Scientist: What surface does this nanobody cover?

Colleague: A patch of strands and adjoining loops, mixing hydrophobic and charged side chains, on a bacterial acetyltransferase (GNAT) domain-containing protein. The structures and binding effects here are computed, so they are plausible guesses rather than measurements.

Scientist: The target is: MFMESRNQLSEQMKKCHFSDWERVFAALDGDHIAGYCTLAKTDCIPDVSYTPYIGFVFVGEQYRSNQLSEKLILSALAYAKELGFDKAYLVSDHVNLYEKYGFVKIDEKEAPWGAMDTIFMHLT

The starting nanobody is: QVQLQESGGGLVQAGGSLRLSCAVSGITSSKTNMYWYRQAPGKQRELVAIIAFEGGTQYADSAKGRFTISRDNTKNTVYLQMDNLKPEDTAVYYCNAENSYGPYWGQGTQVTVSS

A model of the two together, with the target as the first chain:
Amino acid sequence: MFMESRNQLSEQMKKCHFSDWERVFAALDGDHIAGYCTLAKTDCIPDVSYTPYIGFVFVGEQYRSNQLSEKLILSALAYAKELGFDKAYLVSDHVNLYEKYGFVKIDEKEAPWGAMDTIFMHLT
Amino acid sequence: QVQLQESGGGLVQAGGSLRLSCAVSGITSSKTNMYWYRQAPGKQRELVAIIAFEGGTQYADSAKGRFTISRDNTKNTVYLQMDNLKPEDTAVYYCNAENSYGPYWGQGTQVTVSS
């Protein structure tokens, strides 16, 4: 169950309680995790004020043509709006992927390991 | 000193058009993410449109197809073209810029759409 289970990994992460509002979103197909993503306060880039972040977007290989990434992202955006955020952010080095979901590039930052990452933003 | 000054608001009949302007000084608007927000009486302020520093744009569902954000780099000015206005578009409209040093806000311009 997508909303009721919150995610198959969620019980351990919820026990850590980084924030009461942080959440993992999971899509299930029977016993299989078809995909997931997170909404969290921070991501890998230090010293920026951007929050919240959609992270760890994953879709299993056999589900990638079903627009599952978009559905997961839309769920995270709806939740961010429910919490009172008007924007959400995402860090990625993918080109022409998150632009298709309506994200816009708003910044570039060097990660601690030296690689350049793009910060994307989507209104909620 | 960074300053954002909105203008172009006013009273317009439903179905009409307005173009809002945001004159920017103290920063270069073409190197800054620029936003239009609005706030109706008794409601929370809402994000309406975004033009990112590299030109990417995004619109709230309530604005899509009717509003267009743009920038004139020679005038350091950001615009919001509002077409097919509706009474529910009545609000104070704010220009906003965000960079490493903080958010910057204008004073707002009133848009009133009569039926």

Numbering each chain sequentially, without an antibody scheme, where do they meet?

Colleague: In the binder's CDR1, Asn33 hydrogen-bonds to the backbone of target Ile106. In CDR2, Ile50 rests on target Met121, Phe53 and Glu54 meet the strand around target Lys105, and Gln58 bonds to target backbone. Binder Tyr35, framework Tyr37 and Leu47, and CDR3 Glu98 surround target Lys87. Each candidate is compared with the parent sequence, meaning the best design so far.

Scientist: Changing phenylalanine 53 to proline would impair recognition. True?

Colleague: True, predicted recognition is impaired. The ring lies across target Lys105, Ile106 and Asp107, whereas proline only grazes Ile106. Losing that cover probably explains it.

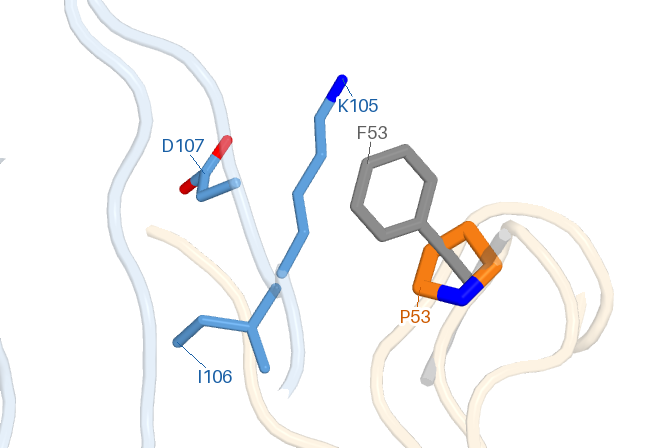
Phenylalanine 53 to proline, old side chain gray and new orange, with target Lys105, Ile106 and Asp107 in blue. Throughout, dashed lines are the polar contacts of just the one model drawn; the text goes by what most predictions agree on, which may be fewer bonds.

Scientist: Would glycine 56 to tyrosine make binding worse or better?

Colleague: Far worse, as modelled. This CDR2 position goes from brushing target Val104 to packing against it, but binder Gln58 loses its hydrogen bonds to the backbone of target Met121 and Leu123. In this parent sequence, the ring may displace its neighbours.

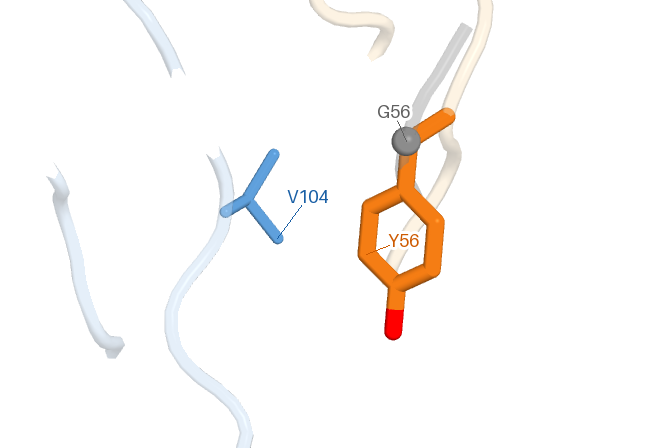
Glycine 56 to tyrosine, beside target Val104.

Scientist: Take tyrosine 35 to lysine, phenylalanine 53 to methionine and glutamine 58 to threonine. Does that candidate retain, exceed or fall short of the parent's binding?

Colleague: It is predicted to fall far short. No reliable pose emerges, so the new contacts are unknown. Lysine might repel target Lys87, where tyrosine packed, and threonine might miss glutamine's backbone partners.

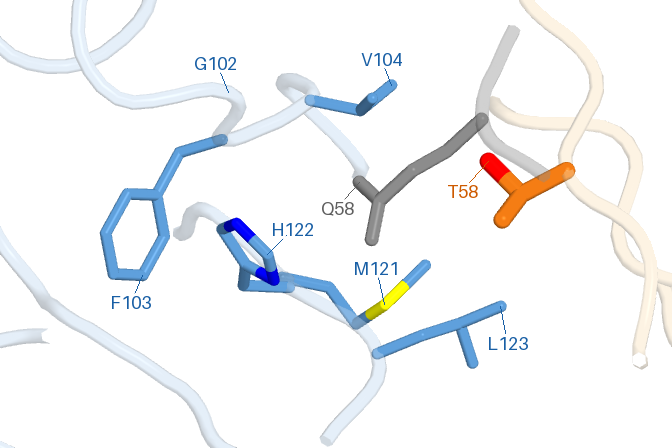
Glutamine 58 to threonine, with target Gly102, Met121 and Leu123.

Scientist: Is it correct that isoleucine 50 to tryptophan, glycine 56 to asparagine and glutamate 98 to glycine together outperform the parent sequence?

Colleague: No, they underperform badly in the prediction, with no dependable placement. Glycine cannot keep Glu98's salt bridge to target Lys87, and tryptophan may be too large against target Met121.

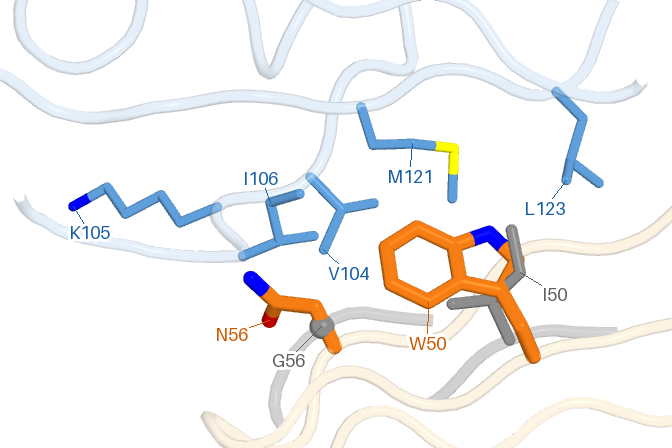
Isoleucine 50 to tryptophan and glycine 56 to asparagine, near target Val104 and Met121.

Scientist: Asparagine 33 to tyrosine, phenylalanine 53 to methionine, tyrosine 59 to arginine and serine 100 to glycine would impair recognition. True?

Colleague: True, the expected loss is large. The pose is uncertain, and although losing Asn33's bond to target Ile106 could matter, no change can be blamed individually.

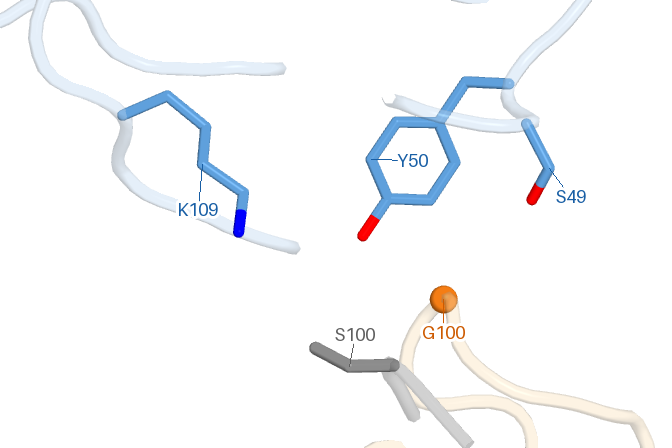
Serine 100 to glycine, laid onto the earlier design's pose, with target Ser49, Tyr50 and Lys109.

Scientist: Hypothetically, would glycine 102 to serine make the binder worse or better?

Colleague: Better, by prediction, so this becomes the parent sequence. Neither residue at this CDR3 position touches the target steadily, so its contacts don't explain the gain.

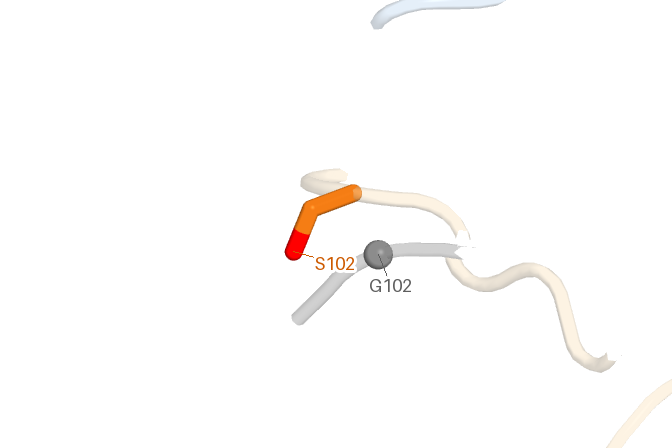
Glycine 102 to serine, with no target residue close enough to draw.

Scientist: On this new parent, does glycine 56 to tyrosine retain, exceed or fall short of its binding?

Colleague: Computed binding again falls far short. Tyrosine gains packing on target Val104, but binder Gln58 loses its own there, and binder Phe53 comes away from target Lys105 and Asp107. The new contact seems to cost established ones.

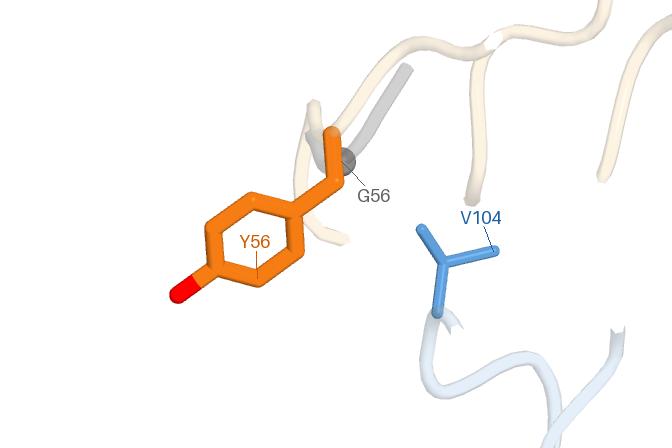
Glycine 56 to tyrosine, next to target Val104.

Scientist: Is it correct that alanine 52 to threonine, phenylalanine 53 to tyrosine and serine 100 to aspartate outperform the parent?

Colleague: No, predicted performance is on par, and the parent stays. Thr52 packs against target Val104, while Tyr53 lacks the old ring's contact with target Lys105. In CDR3, Asp100 turns serine's hydrogen bond with target Lys109 into a salt bridge, but sits near the like charge of target Asp107. Gains and losses may cancel.

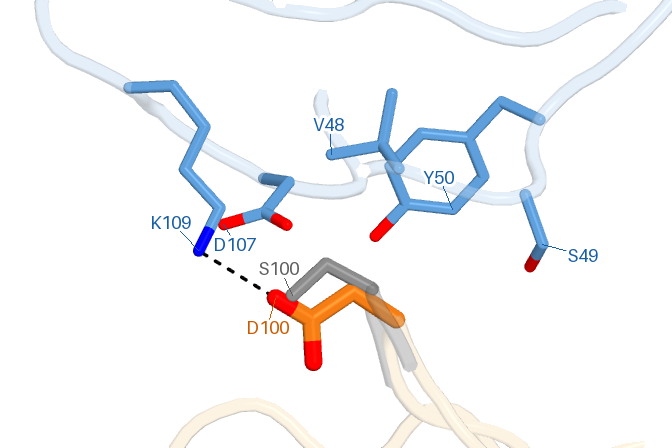
Serine 100 to aspartate, among target Ser49, Tyr50, Asp107 and Lys109.

Scientist: Tyrosine 101 to arginine would impair recognition. True?

Colleague: Not true; modelled recognition stays steady, and the change isn't kept. Both side chains only skim target Asp47 and Ser49 from CDR3, and arginine forms no salt bridge.

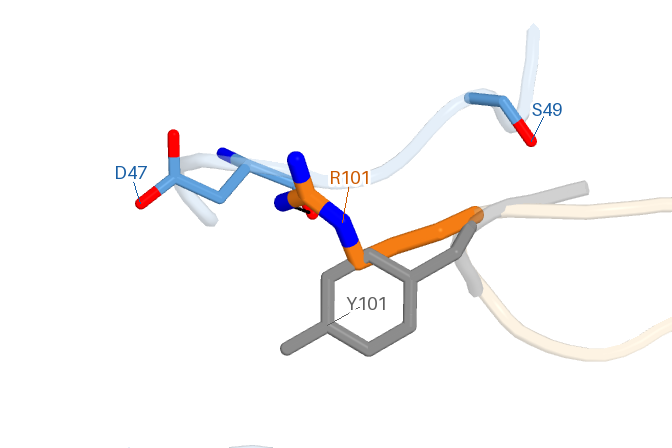
Tyrosine 101 to arginine, near target Asp47 and Ser49.

Scientist: Would phenylalanine 53 to glutamine, glutamate 54 to phenylalanine and glycine 56 to glutamate make binding worse or better?

Colleague: Neither, in the prediction, so the parent stands. Gln53 and Glu56 bond to the backbone of target Ile106 and Lys105 respectively, while Glu54's salt bridge to that lysine disappears. Phe54 takes over the surface Phe53 covered, suggesting that either position can supply the ring.

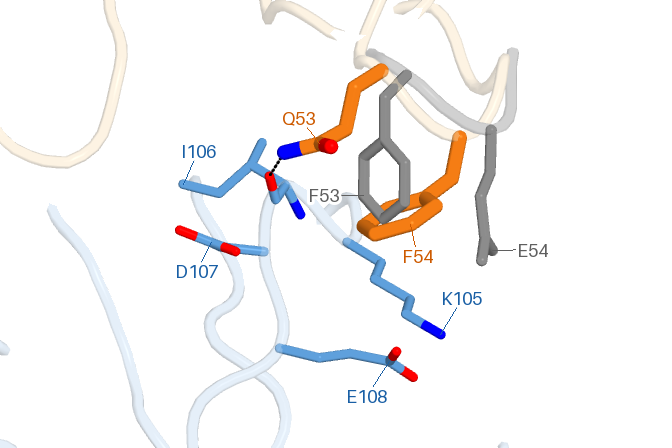
Glutamate 54 to phenylalanine and phenylalanine 53 to glutamine, along target Lys105 to Glu108.

Scientist: With asparagine 33 to threonine, phenylalanine 53 to tyrosine and tyrosine 59 to aspartate, does binding match, exceed or fall short of the parent's?

Colleague: It is expected to fall far short, and no trustworthy pose appears. Tyr53 is tolerated in an earlier candidate, so suspicion falls on replacing Asn33, which bonds to target Ile106, or Tyr59, which only grazes target Leu123.

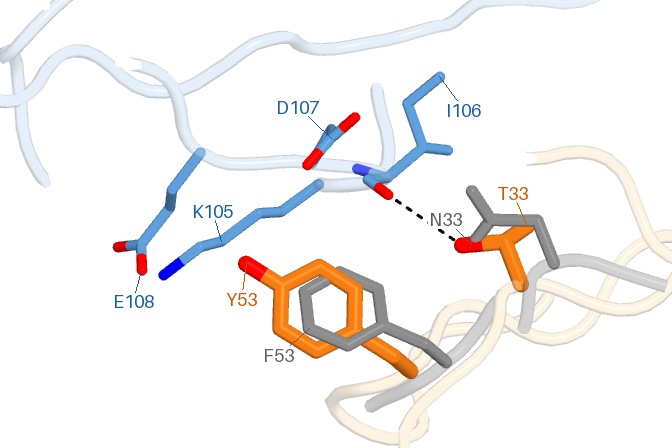
Phenylalanine 53 to tyrosine and asparagine 33 to threonine, beside target Lys105 to Glu108.

Scientist: Is it correct that phenylalanine 53 to lysine, glutamate 54 to tyrosine and glutamine 58 to asparagine outperform the parent?

Colleague: Yes, they are predicted to, and all are carried forward. Lys53 forms a salt bridge with target Asp107, while Tyr54 covers target Lys105 through Asp107. The shorter Asn58 keeps the backbone bond to target Gly102 but loses those to Met121 and Leu123, and binder Ile50 gains packing on target Val104. Adding a complementary charge while preserving aromatic cover may be what helps, though no change is isolated.

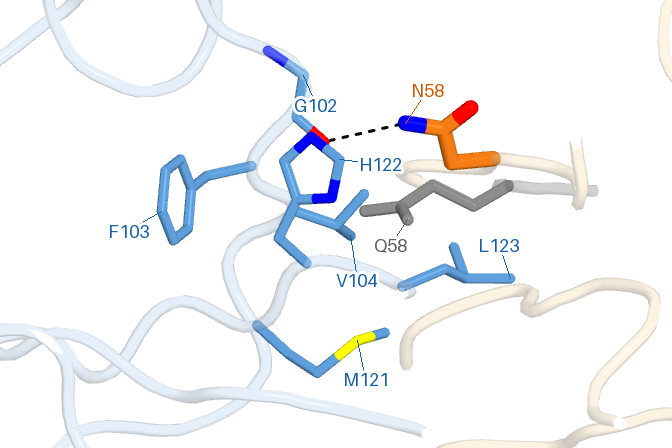
Glutamine 58 to asparagine, with target Gly102, Val104, Met121 and Leu123.

Scientist: Alanine 52 to methionine would impair recognition. True?

Colleague: True, and severely, as computed. Methionine presses on target Val104 and Ile106, which alanine hardly reaches. However, binder Ile50 and Asn33 lose their packing on those residues, and Asn58 loses its bond to target Gly102. The long side chain appears to crowd them out.

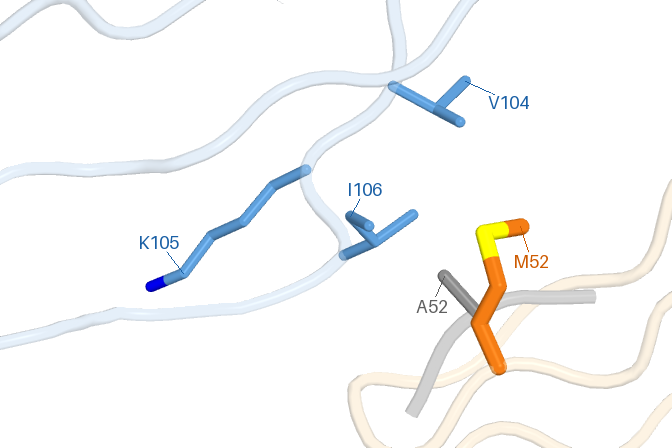
Alanine 52 to methionine, beside target Val104, Lys105 and Ile106.

Scientist: Would threonine 32 to valine, glycine 56 to tyrosine and tyrosine 101 to arginine make binding worse or better?

Colleague: Neither, as modelled, so none is kept. Tyr56 now lies against target Lys105, and Arg101 bonds to the backbone of target Asp47. Position 32 in CDR1 makes no steady contact either way. The remodelled CDR2 may accommodate tyrosine more easily, although binder Ile50 loses its packing on target Val104.

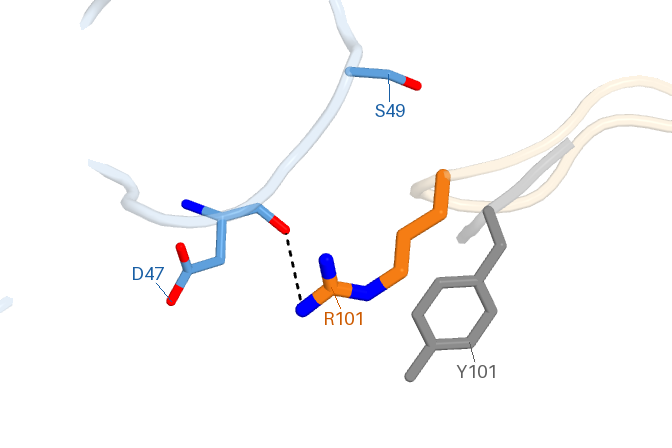
Tyrosine 101 to arginine, with target Asp47 and Ser49.

Scientist: Take tyrosine 35 to phenylalanine, alanine 52 to arginine, glycine 56 to aspartate and threonine 57 to arginine. Does that retain, exceed or fall short of the parent's binding?

Colleague: It falls far short in the prediction, without a credible pose. All the replaced residues touch the target only lightly. Arginine at 52 may crowd the interface as methionine seems to, but that is conjecture.

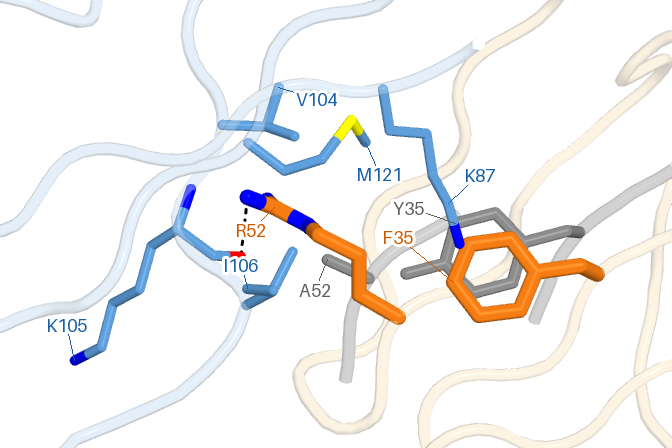
Alanine 52 to arginine and tyrosine 35 to phenylalanine, with target Lys87, Val104, Ile106 and Met121.

Scientist: Is it correct that serine 29 to phenylalanine, glycine 56 to tyrosine, tyrosine 101 to arginine and proline 103 to asparagine outperform the parent?

Colleague: Yes, predicted binding improves, and this becomes the parent sequence. Tyr56 rests on target Lys105, and framework Arg45 gains a salt bridge to target Asp86, but both also occur in the Val32 candidate, which only ties. Binder Ala52 gains packing on target Ile106, while Arg101 merely brushes target Asp47 and Ser49. Phe29 in CDR1 and Asn103 in CDR3 make no steady contact, so any contribution is presumably indirect.

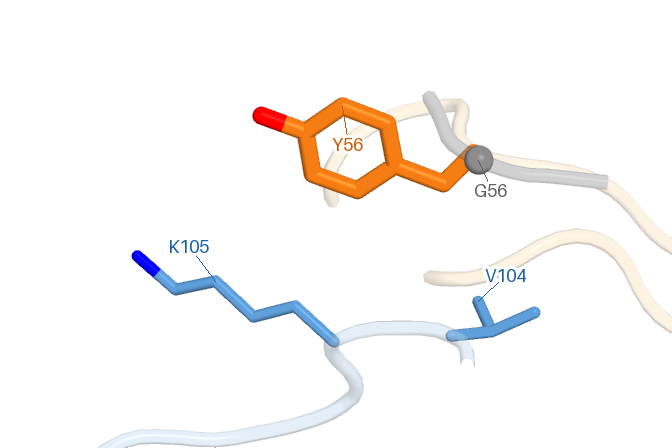
Glycine 56 to tyrosine, with target Val104 and Lys105.

Scientist: Which design is best overall?

Colleague: That one, with a confidently modelled interface and far better predicted binding than the start. It carries Phe29, Lys53, Tyr54, Tyr56, Asn58, Arg101, Ser102 and Asn103.

Its sequence is: QVQLQESGGGLVQAGGSLRLSCAVSGITFSKTNMYWYRQAPGKQRELVAIIAKYGYTNYADSAKGRFTISRDNTKNTVYLQMDNLKPEDTAVYYCNAENSRSNYWGQGTQVTVSS

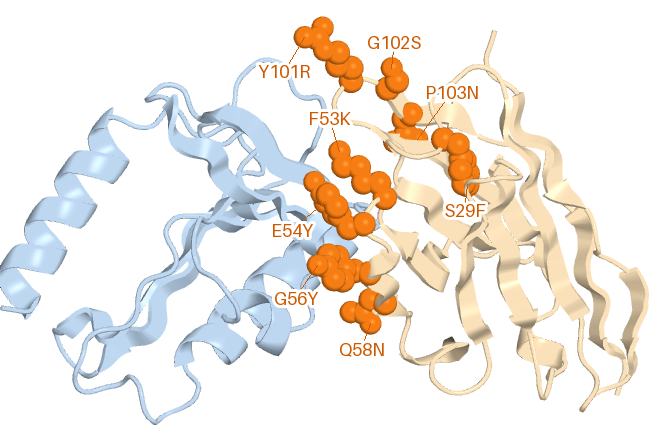
The whole final complex, target pale blue and binder pale orange, with side chains that differ from the start as orange spheres.

Scientist: So what does this target want from a binder?

Colleague: The predictions favor an aromatic ring over target Lys105 to Asp107, at best from binder position 54 with lysine at 53 pairing with the aspartate. They favor amides at binder 33 and 58 to bond with target backbone, and aliphatic side chains at 47 and 50 against target Leu123, Val104 and Met121. Around these, binder Tyr37, Arg45 and Glu98 engage target Asp86 and Lys87, while binder Ser100 holds the loop around target Ser49.

They disfavor proline at binder 53, long side chains at 52, and tyrosine at 56 with the original CDR2. Candidates replacing Asn33 also fare badly, though always alongside other changes. Above all, avoid added bulk that gains packing at the expense of neighbouring contacts.